# Exploring a nanobody's interface with a DUF695 protein

The target is a DUF695 domain-containing protein from Nonlabens.

Target sequence: MADQIYLEDFDYFNGAKVLHYHEFATPQEVKDEFLTTLEIHALAICDYAGEETMLFYFNDDLDIVMEKEFMIPGQAKEDAATDFPGIDIQWKNK

Starting nanobody, numbered sequentially along the chain: EVQLVESGGGLVQPGGSLRLSCAASGFTFSRYRMGWFRQAPGQEREFVALILAFSDNTDYSDSAKGRFTISRDNAKNTVYLQMNSLKPEDTGVYFCAAKRPTVERFAPENIDYWGQGTQVTVSS

In silico complex, binder last:
């Protein structure tokens, strides 16, 4: 119990405030634009103080392994749904 | 004013090595995907290497894999391309490129900022 790190314990990543997050019960896979497969354990939608919205993709150590920029959180949620077809992402709010 | 200034190009024999540098200013360097493209005479700019903004994960063209290494130093606002085992077909102008991490691909038509380019010539 002592060494487990959870996304719910973080309010910020790289200076961006966490708005929504989702931790996958089973690791998922996504491909980057060069077809490299990334193993994804969690997602966060974060905001840079009223500027852009970021969708961050995390490995099991909560390191960011991929990121995308959007104008608003709804676009990030829509894009995440396309990356994980068949997965019902249930975003938790912070 | 945004600037990307490449250096480190030159003439090298086949099998040799070069290290390119790209010094960036005028934007928040750590928030941008950085990469390299190259262009041979009469050809379109082609992708060489990409390093992501937040994870430092990297991707390479098929021709670059195993020979080239991209890296970045956010403290120095600089991206590097270490090129080993150079071949004549690597000859061209190498351009530093910066792109916000929007959903568009890291492709020439989507690049936000370009450097002026540095010449790499691989010839016996």
């Amino acid at each position: 119990m002592a060494d487990q790190i959870y996304l719910e314990d973080f309010d910020y990543f790289n200076g961006a405030k966490v708005l929504h997050y989702h931790e996958f019960a089973t690791p998922q896979e996504v491909k980057d634009e060069f077809l490299t497969t990334l193993e994804i354990h969690a997602l966060a939608i974060c905001d840079y103080a009223g500027e852009e919205t970021m969708l961050f993709y995390f490995n099991d150590d909560l390191d960011i392994v991929m990121e995308k920029e959007f104008m608003i959180p709804g676009q990030a949620k829509e894009d995440a749904a396309t990356d994980f077809p068949g997965i019902d992402i249930q975003w938790k709010n912070k | 004013e945004v600037q990307l200034v490449e250096s480190g190009g030159g003439l090298v024999q086949p099998g040799g090595s070069l290290r390119l540098s790209c010094a960036a200013s005028g934007f928040t360097f750590s928030r941008y995907r950085m990469g390299w493209f190259r262009q041979a005479p009469g050809q379109e700019r082609e992708f060489v290497a990409l390093i992501l903004a937040f994870s430092d994960n990297t991707d390479y063209s098929d021709s670059a894999k195993g020979r080239f290494t991209i890296s970045r130093d956010n403290a120095k606002n600089t991206v590097y391309l270490q090129m080993n085992s150079l071949k004549p077909e690597d000859t061209g102008v190498y351009f530093c490129a910066a792109k916000r991490p929007t959903v568009e691909r890291f492709a020439p038509e989507n690049i936000d900022y370009w450097g002026q380019g540095t010449q790499v010539t691989v010839s016996s």

Every structure and binding effect described here is predicted by computation, and none is measured.

## Trial 1

What happens if the binder changes A to W at position 53 in CDR2 and F to L at position 106 in CDR3? The result is a large predicted loss, so the starting design stays. A53 only grazes target E67, and F106 hydrogen-bonds through its backbone to target E33. The variant cannot be placed reliably, and neither replacement can be blamed alone.

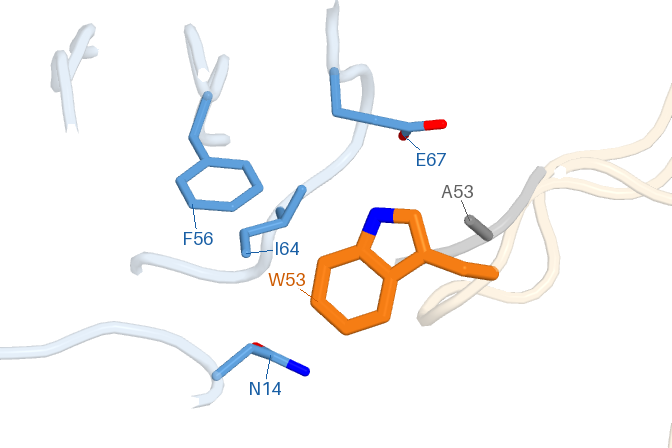
A to W at position 53, overlaid on the earlier pose, with the old side chain gray, the new one orange and target N14, F56, I64 and E67 blue. In every panel, a dashed line is a polar contact in that particular model; a bond that most other predictions lack is treated as absent in the text.

## Trial 2

What about A to G at position 53 with D to N at position 59, both in CDR2? The ranking hardly moves, and neither is kept. G53 makes a backbone hydrogen bond to target E67, while N59 still touches target F34 and removes a negative charge beside target D32. Binder R33 loses its salt bridge to target E67, so the effects may cancel.

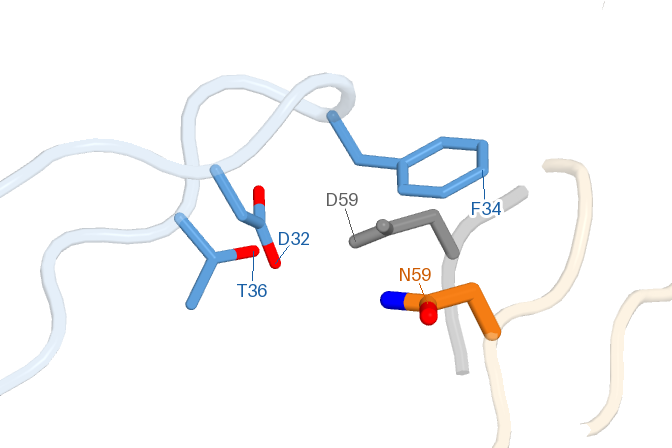
D to N at position 59, with target D32, F34 and T36.

## Trial 3

How does P to Q at position 101 in CDR3 fare? It ranks far worse and is dropped. P101 rests against target E67 and shares a backbone hydrogen bond with target E69, whereas the variant has no dependable pose. Proline's rigidity may shape the loop to meet this strand.

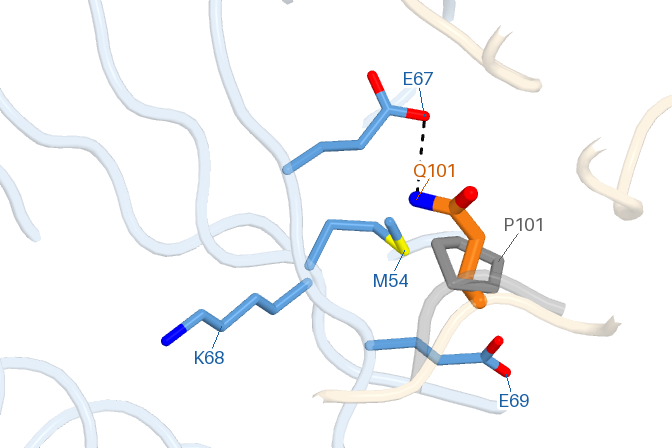
P to Q at position 101, with target M54, E67, K68 and E69.

## Trial 4

What follows from R to Y at position 31 in CDR1 and L to F at position 50 in CDR2? The pair brings a predicted gain and becomes the best design so far. Y31 gives up a salt bridge to target E52 but lies against target Y48, E52, M54 and E69, hydrogen-bonding to the last. F50 keeps leucine's contact with target F34 and also reaches target E33. Broader packing may help, but this trial cannot separate the two replacements.

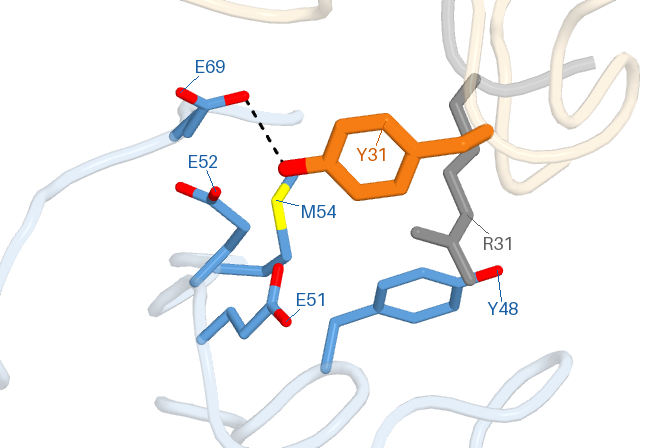
R to Y at position 31, with target Y48, E52, M54 and E69.

## Trial 5

What does one added hydroxyl do, with F to Y at position 106? The variant is expected to be a much weaker binder, so F106 stays. Its hydrogen bond to target E33 uses the backbone, which tyrosine shares, yet no reliable pose emerges. The contacts do not explain this result.

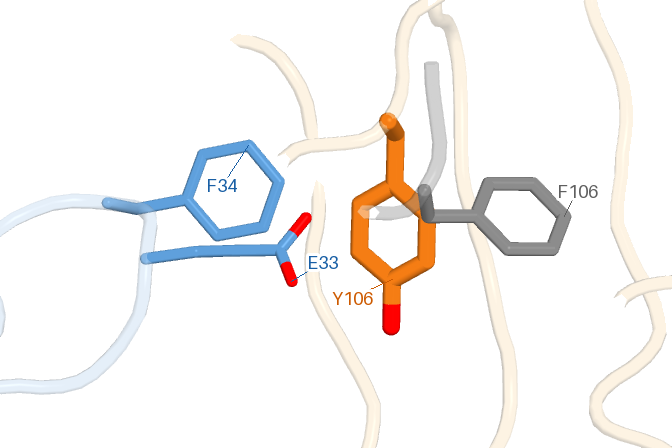
F to Y at position 106, overlaid on the earlier pose beside target E33 and F34.

## Trial 6

How does CDR2 respond to L to A at position 52? The design underperforms badly in silico and is set aside. L52 lies against target V65 and E67. Alanine is probably too short to fill that space, though its placement is uncertain.

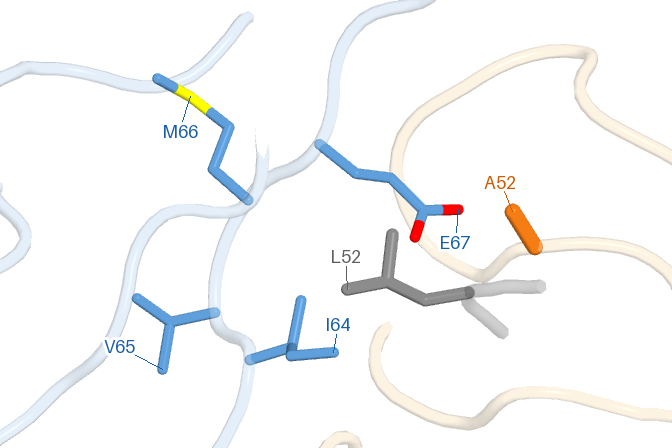
L to A at position 52, with target I64, V65, M66 and E67.

## Trial 7

Where does N to F at position 57, also in CDR2, lead? It ranks better and is carried forward. N57 touches target V65 and hydrogen-bonds to the backbone of target I64. F57 trades that bond for packing across target L38 and V65, a hydrophobic patch that plausibly suits a large ring. Meanwhile, binder D59 gains a hydrogen bond to target T36, and binder Y31 loses its hydrogen bond and some packing.

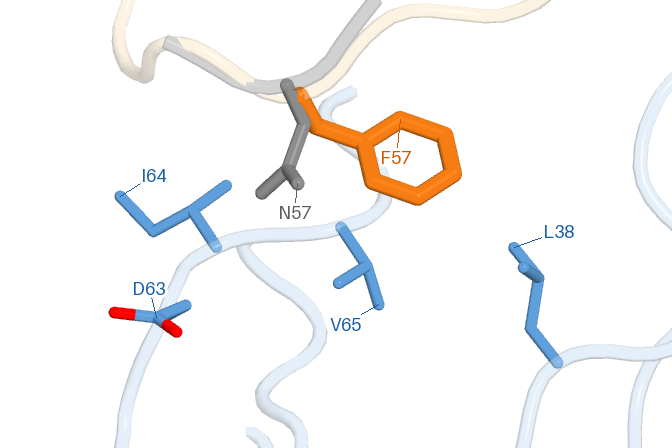
N to F at position 57, with target L38, D63, I64 and V65.

## Trial 8

And L to H at position 52? The predicted loss is large, and leucine remains. L52 now covers target V65, M66 and E67, while the histidine variant finds no convincing pose. A flat, polar ring may fit this strand less well than a branched hydrocarbon.

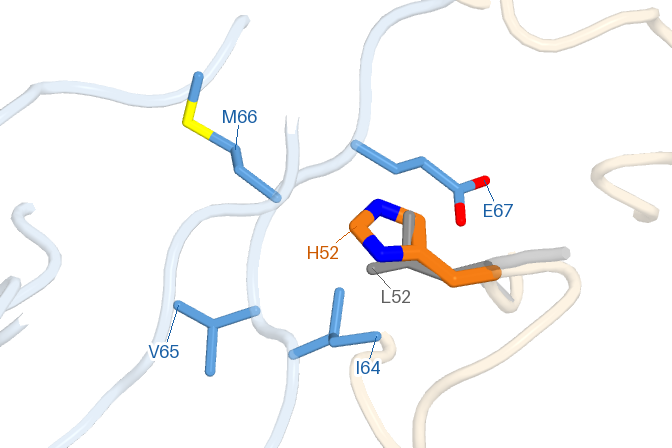
L to H at position 52, overlaid on the earlier pose beside target I64 through E67.

## Trial 9

What comes of R to H at position 33 in CDR1? It ranks far worse and is discarded. Binder R33 forms a salt bridge with target E33, and the variant's contacts are uncertain. The lost bridge need not be the cause, since histidine itself may fit poorly here.

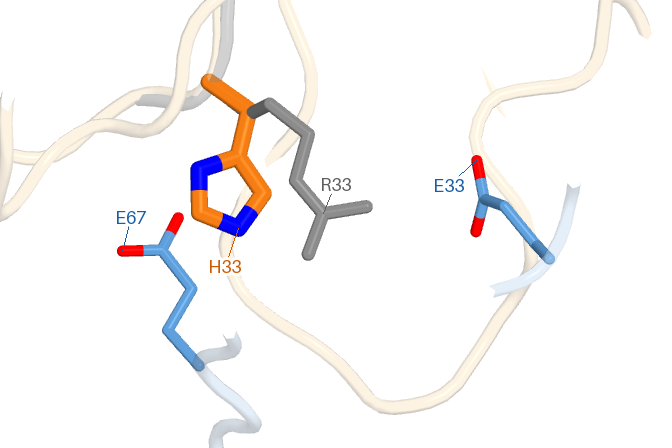
R to H at position 33, overlaid on the earlier pose beside target E33 and E67.

## Trial 10

How does F to R at position 106 compare? Much weaker binding is expected, so the best design so far stands. Arginine might seem suited to target E33, the partner of F106's backbone, but no trustworthy pose results. Perhaps phenylalanine supports the shape of CDR3, something the contacts cannot show.

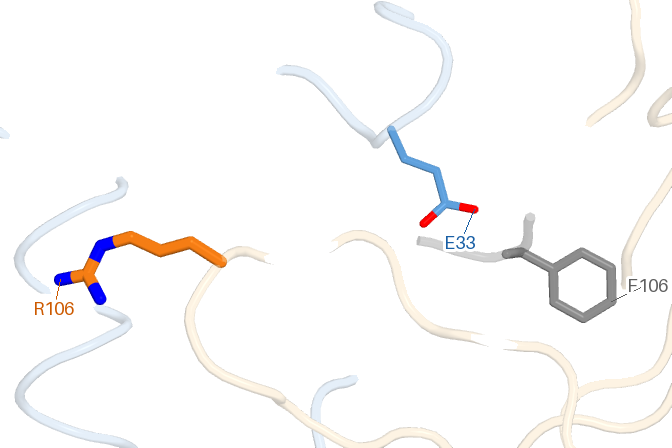
F to R at position 106, overlaid on the earlier pose beside target E33.

## Trial 11

What is the effect of D to V at position 59? The variant outperforms the best design so far in silico and takes its place. D59 hydrogen-bonds to target T36 but sits near the like-charged target D32. V59 instead nestles against target F34, and binder F50 regains contact with target E33. Less repulsion and a nonpolar contact together probably outweigh the lost bond.

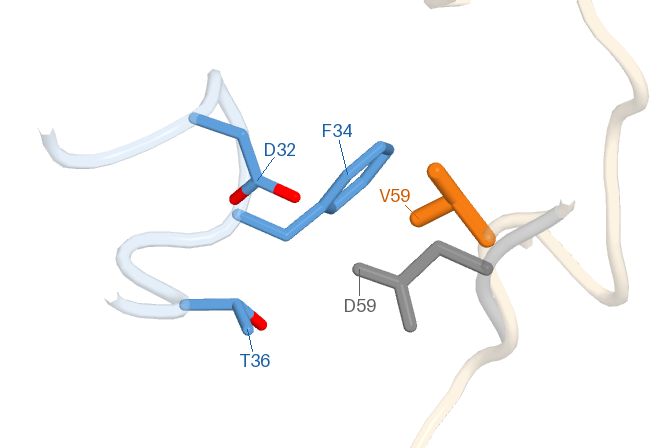
D to V at position 59, with target D32, F34 and T36.

## Trial 12

What if V to D at position 59 accompanies V to R at position 103 in CDR3? Together they give a large predicted loss and are rejected. D59 recovers its bond to target T36 along with the repulsion from target D32. R103 exchanges valine's packing against target K68 and F70 for a salt bridge with target D79. Undoing trial 11 likely explains some of the loss, and the new bridge does not make up for it.

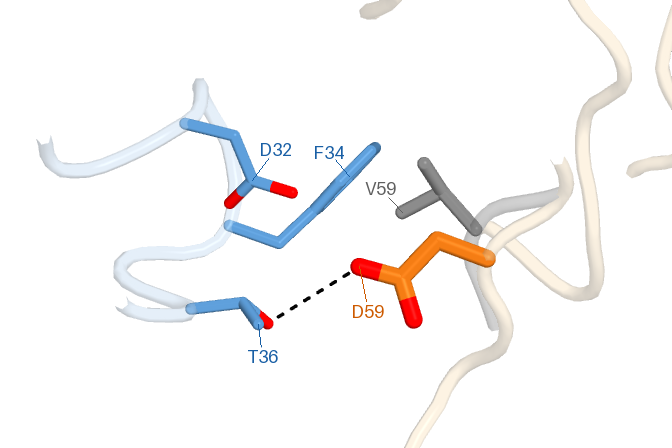
V to D at position 59, with target D32, F34 and T36.

## Trial 13

How does R to V at position 33 turn out? It ranks about level, and arginine is retained. Binder R33 now forms salt bridges with target E33 and E67 and hydrogen-bonds to the latter's backbone, whereas V33 merely brushes E67. New packing, of binder F54 against target E67 and binder P101 against target M54, may compensate. Lost charge alone therefore seems unlikely to explain trial 9.

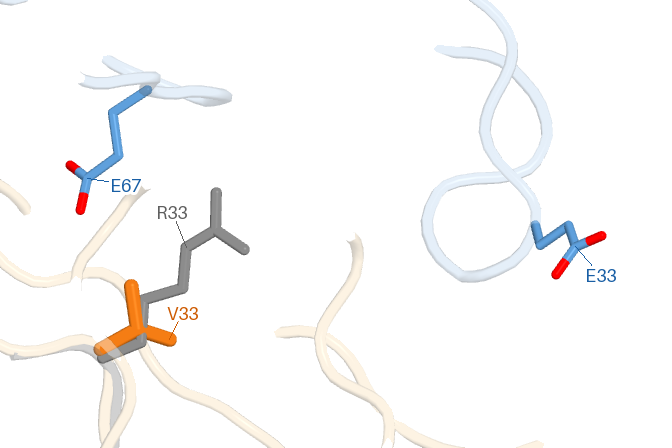
R to V at position 33, with target E33 and E67.

## Trial 14

What happens with Y to R at position 31, restoring the starting residue? This variant is expected to be a stronger binder and becomes the best design so far. By now Y31 touches only target Y48. R31 keeps that contact and adds salt bridges to target E51 and E52, so a positive charge appears to suit this acidic patch. This hints that F50 drives the gain in trial 4, although the surrounding design differs.

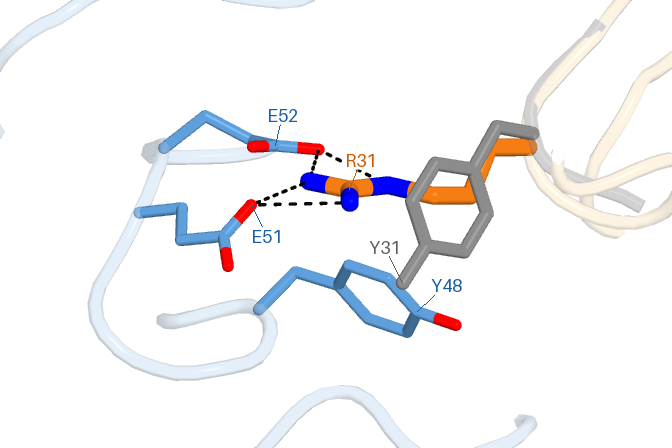
Y to R at position 31, with target Y48, E51 and E52.

## Trial 15

What does F to V at position 57 bring? It brings a large predicted loss, so F57 stays. Valine still touches target V65 but no longer reaches target L38, and binder L52 loses contact with target I64, V65 and M66. The larger ring may help seat its neighbours too.

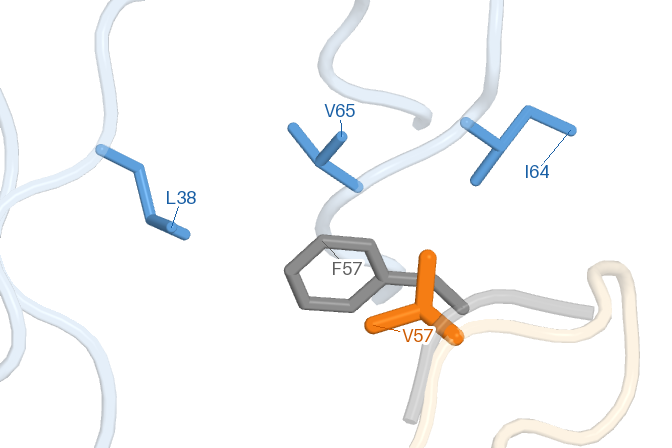
F to V at position 57, with target L38, I64 and V65.

## Trial 16

How do L to Y at position 52 and A to Y at position 53 fare together? They underperform heavily in silico, and neither is adopted. L52 spans target I64 through E67, and A53's backbone hydrogen-bonds to target E67. Two bulky rings may crowd this stretch, but the pose is unresolved and their effects cannot be separated.

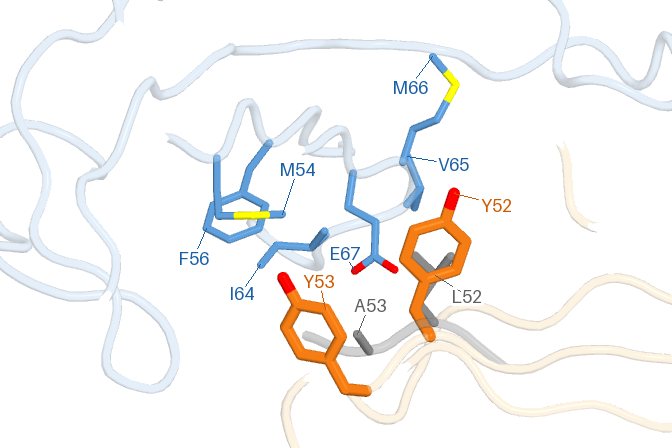
L to Y at position 52 and A to Y at position 53, overlaid on the earlier pose beside target M54, F56 and I64 through E67.

## Trial 17

What about F to L at position 57 with V to Y at position 103? The pair ranks far worse and is dropped. F57 covers target L38 and V65, and V103 meets target K68 and F70. With no credible pose for the variant, either replacement or both could be responsible.

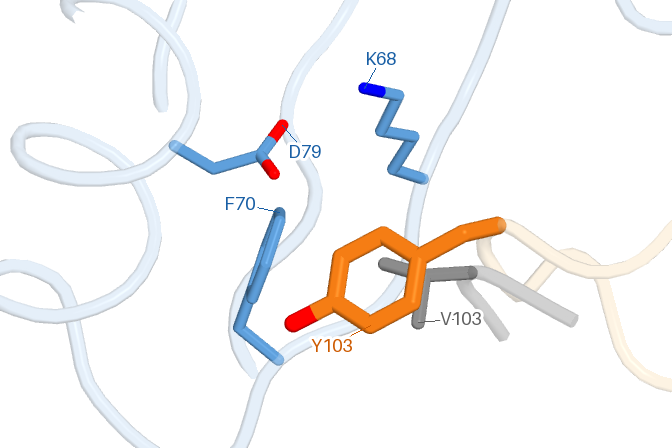
V to Y at position 103, with target K68, F70 and D79.

## What the target wants from a binder

The best design overall comes from trial 14 and ranks far better than the start, with a confidently predicted interface. It carries L to F at position 50, N to F at position 57 and D to V at position 59.

Final sequence: EVQLVESGGGLVQPGGSLRLSCAASGFTFSRYRMGWFRQAPGQEREFVAFILAFSDFTVYSDSAKGRFTISRDNAKNTVYLQMNSLKPEDTGVYFCAAKRPTVERFAPENIDYWGQGTQVTVSS

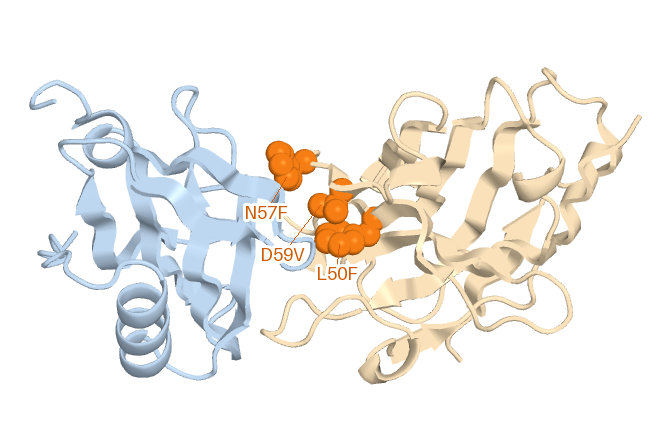
The final complex, with the target pale blue, the binder pale orange and side chains that differ from the start as orange spheres.

The predictions favor a hydrophobic CDR2: a large ring at position 57 over target L38 and V65, leucine at 52 along target I64 through E67, and F50 and V59 joining framework F47 around target F34. Binder F54, never varied, lies against target Y48, M54 and F56.

They also favor arginine at position 31, beside target E51 and E52, while the charge at binder position 33 appears dispensable. In CDR3, they support keeping P101 against target E67 and E69, phenylalanine at 106 and, less certainly, valine at 103 against target K68 and F70.

The predictions argue against a negative charge at binder position 59, a smaller side chain at 57, alanine or histidine at 52, and histidine at 33. Bulky rings at 53 are also suspect, though they appear only alongside other replacements.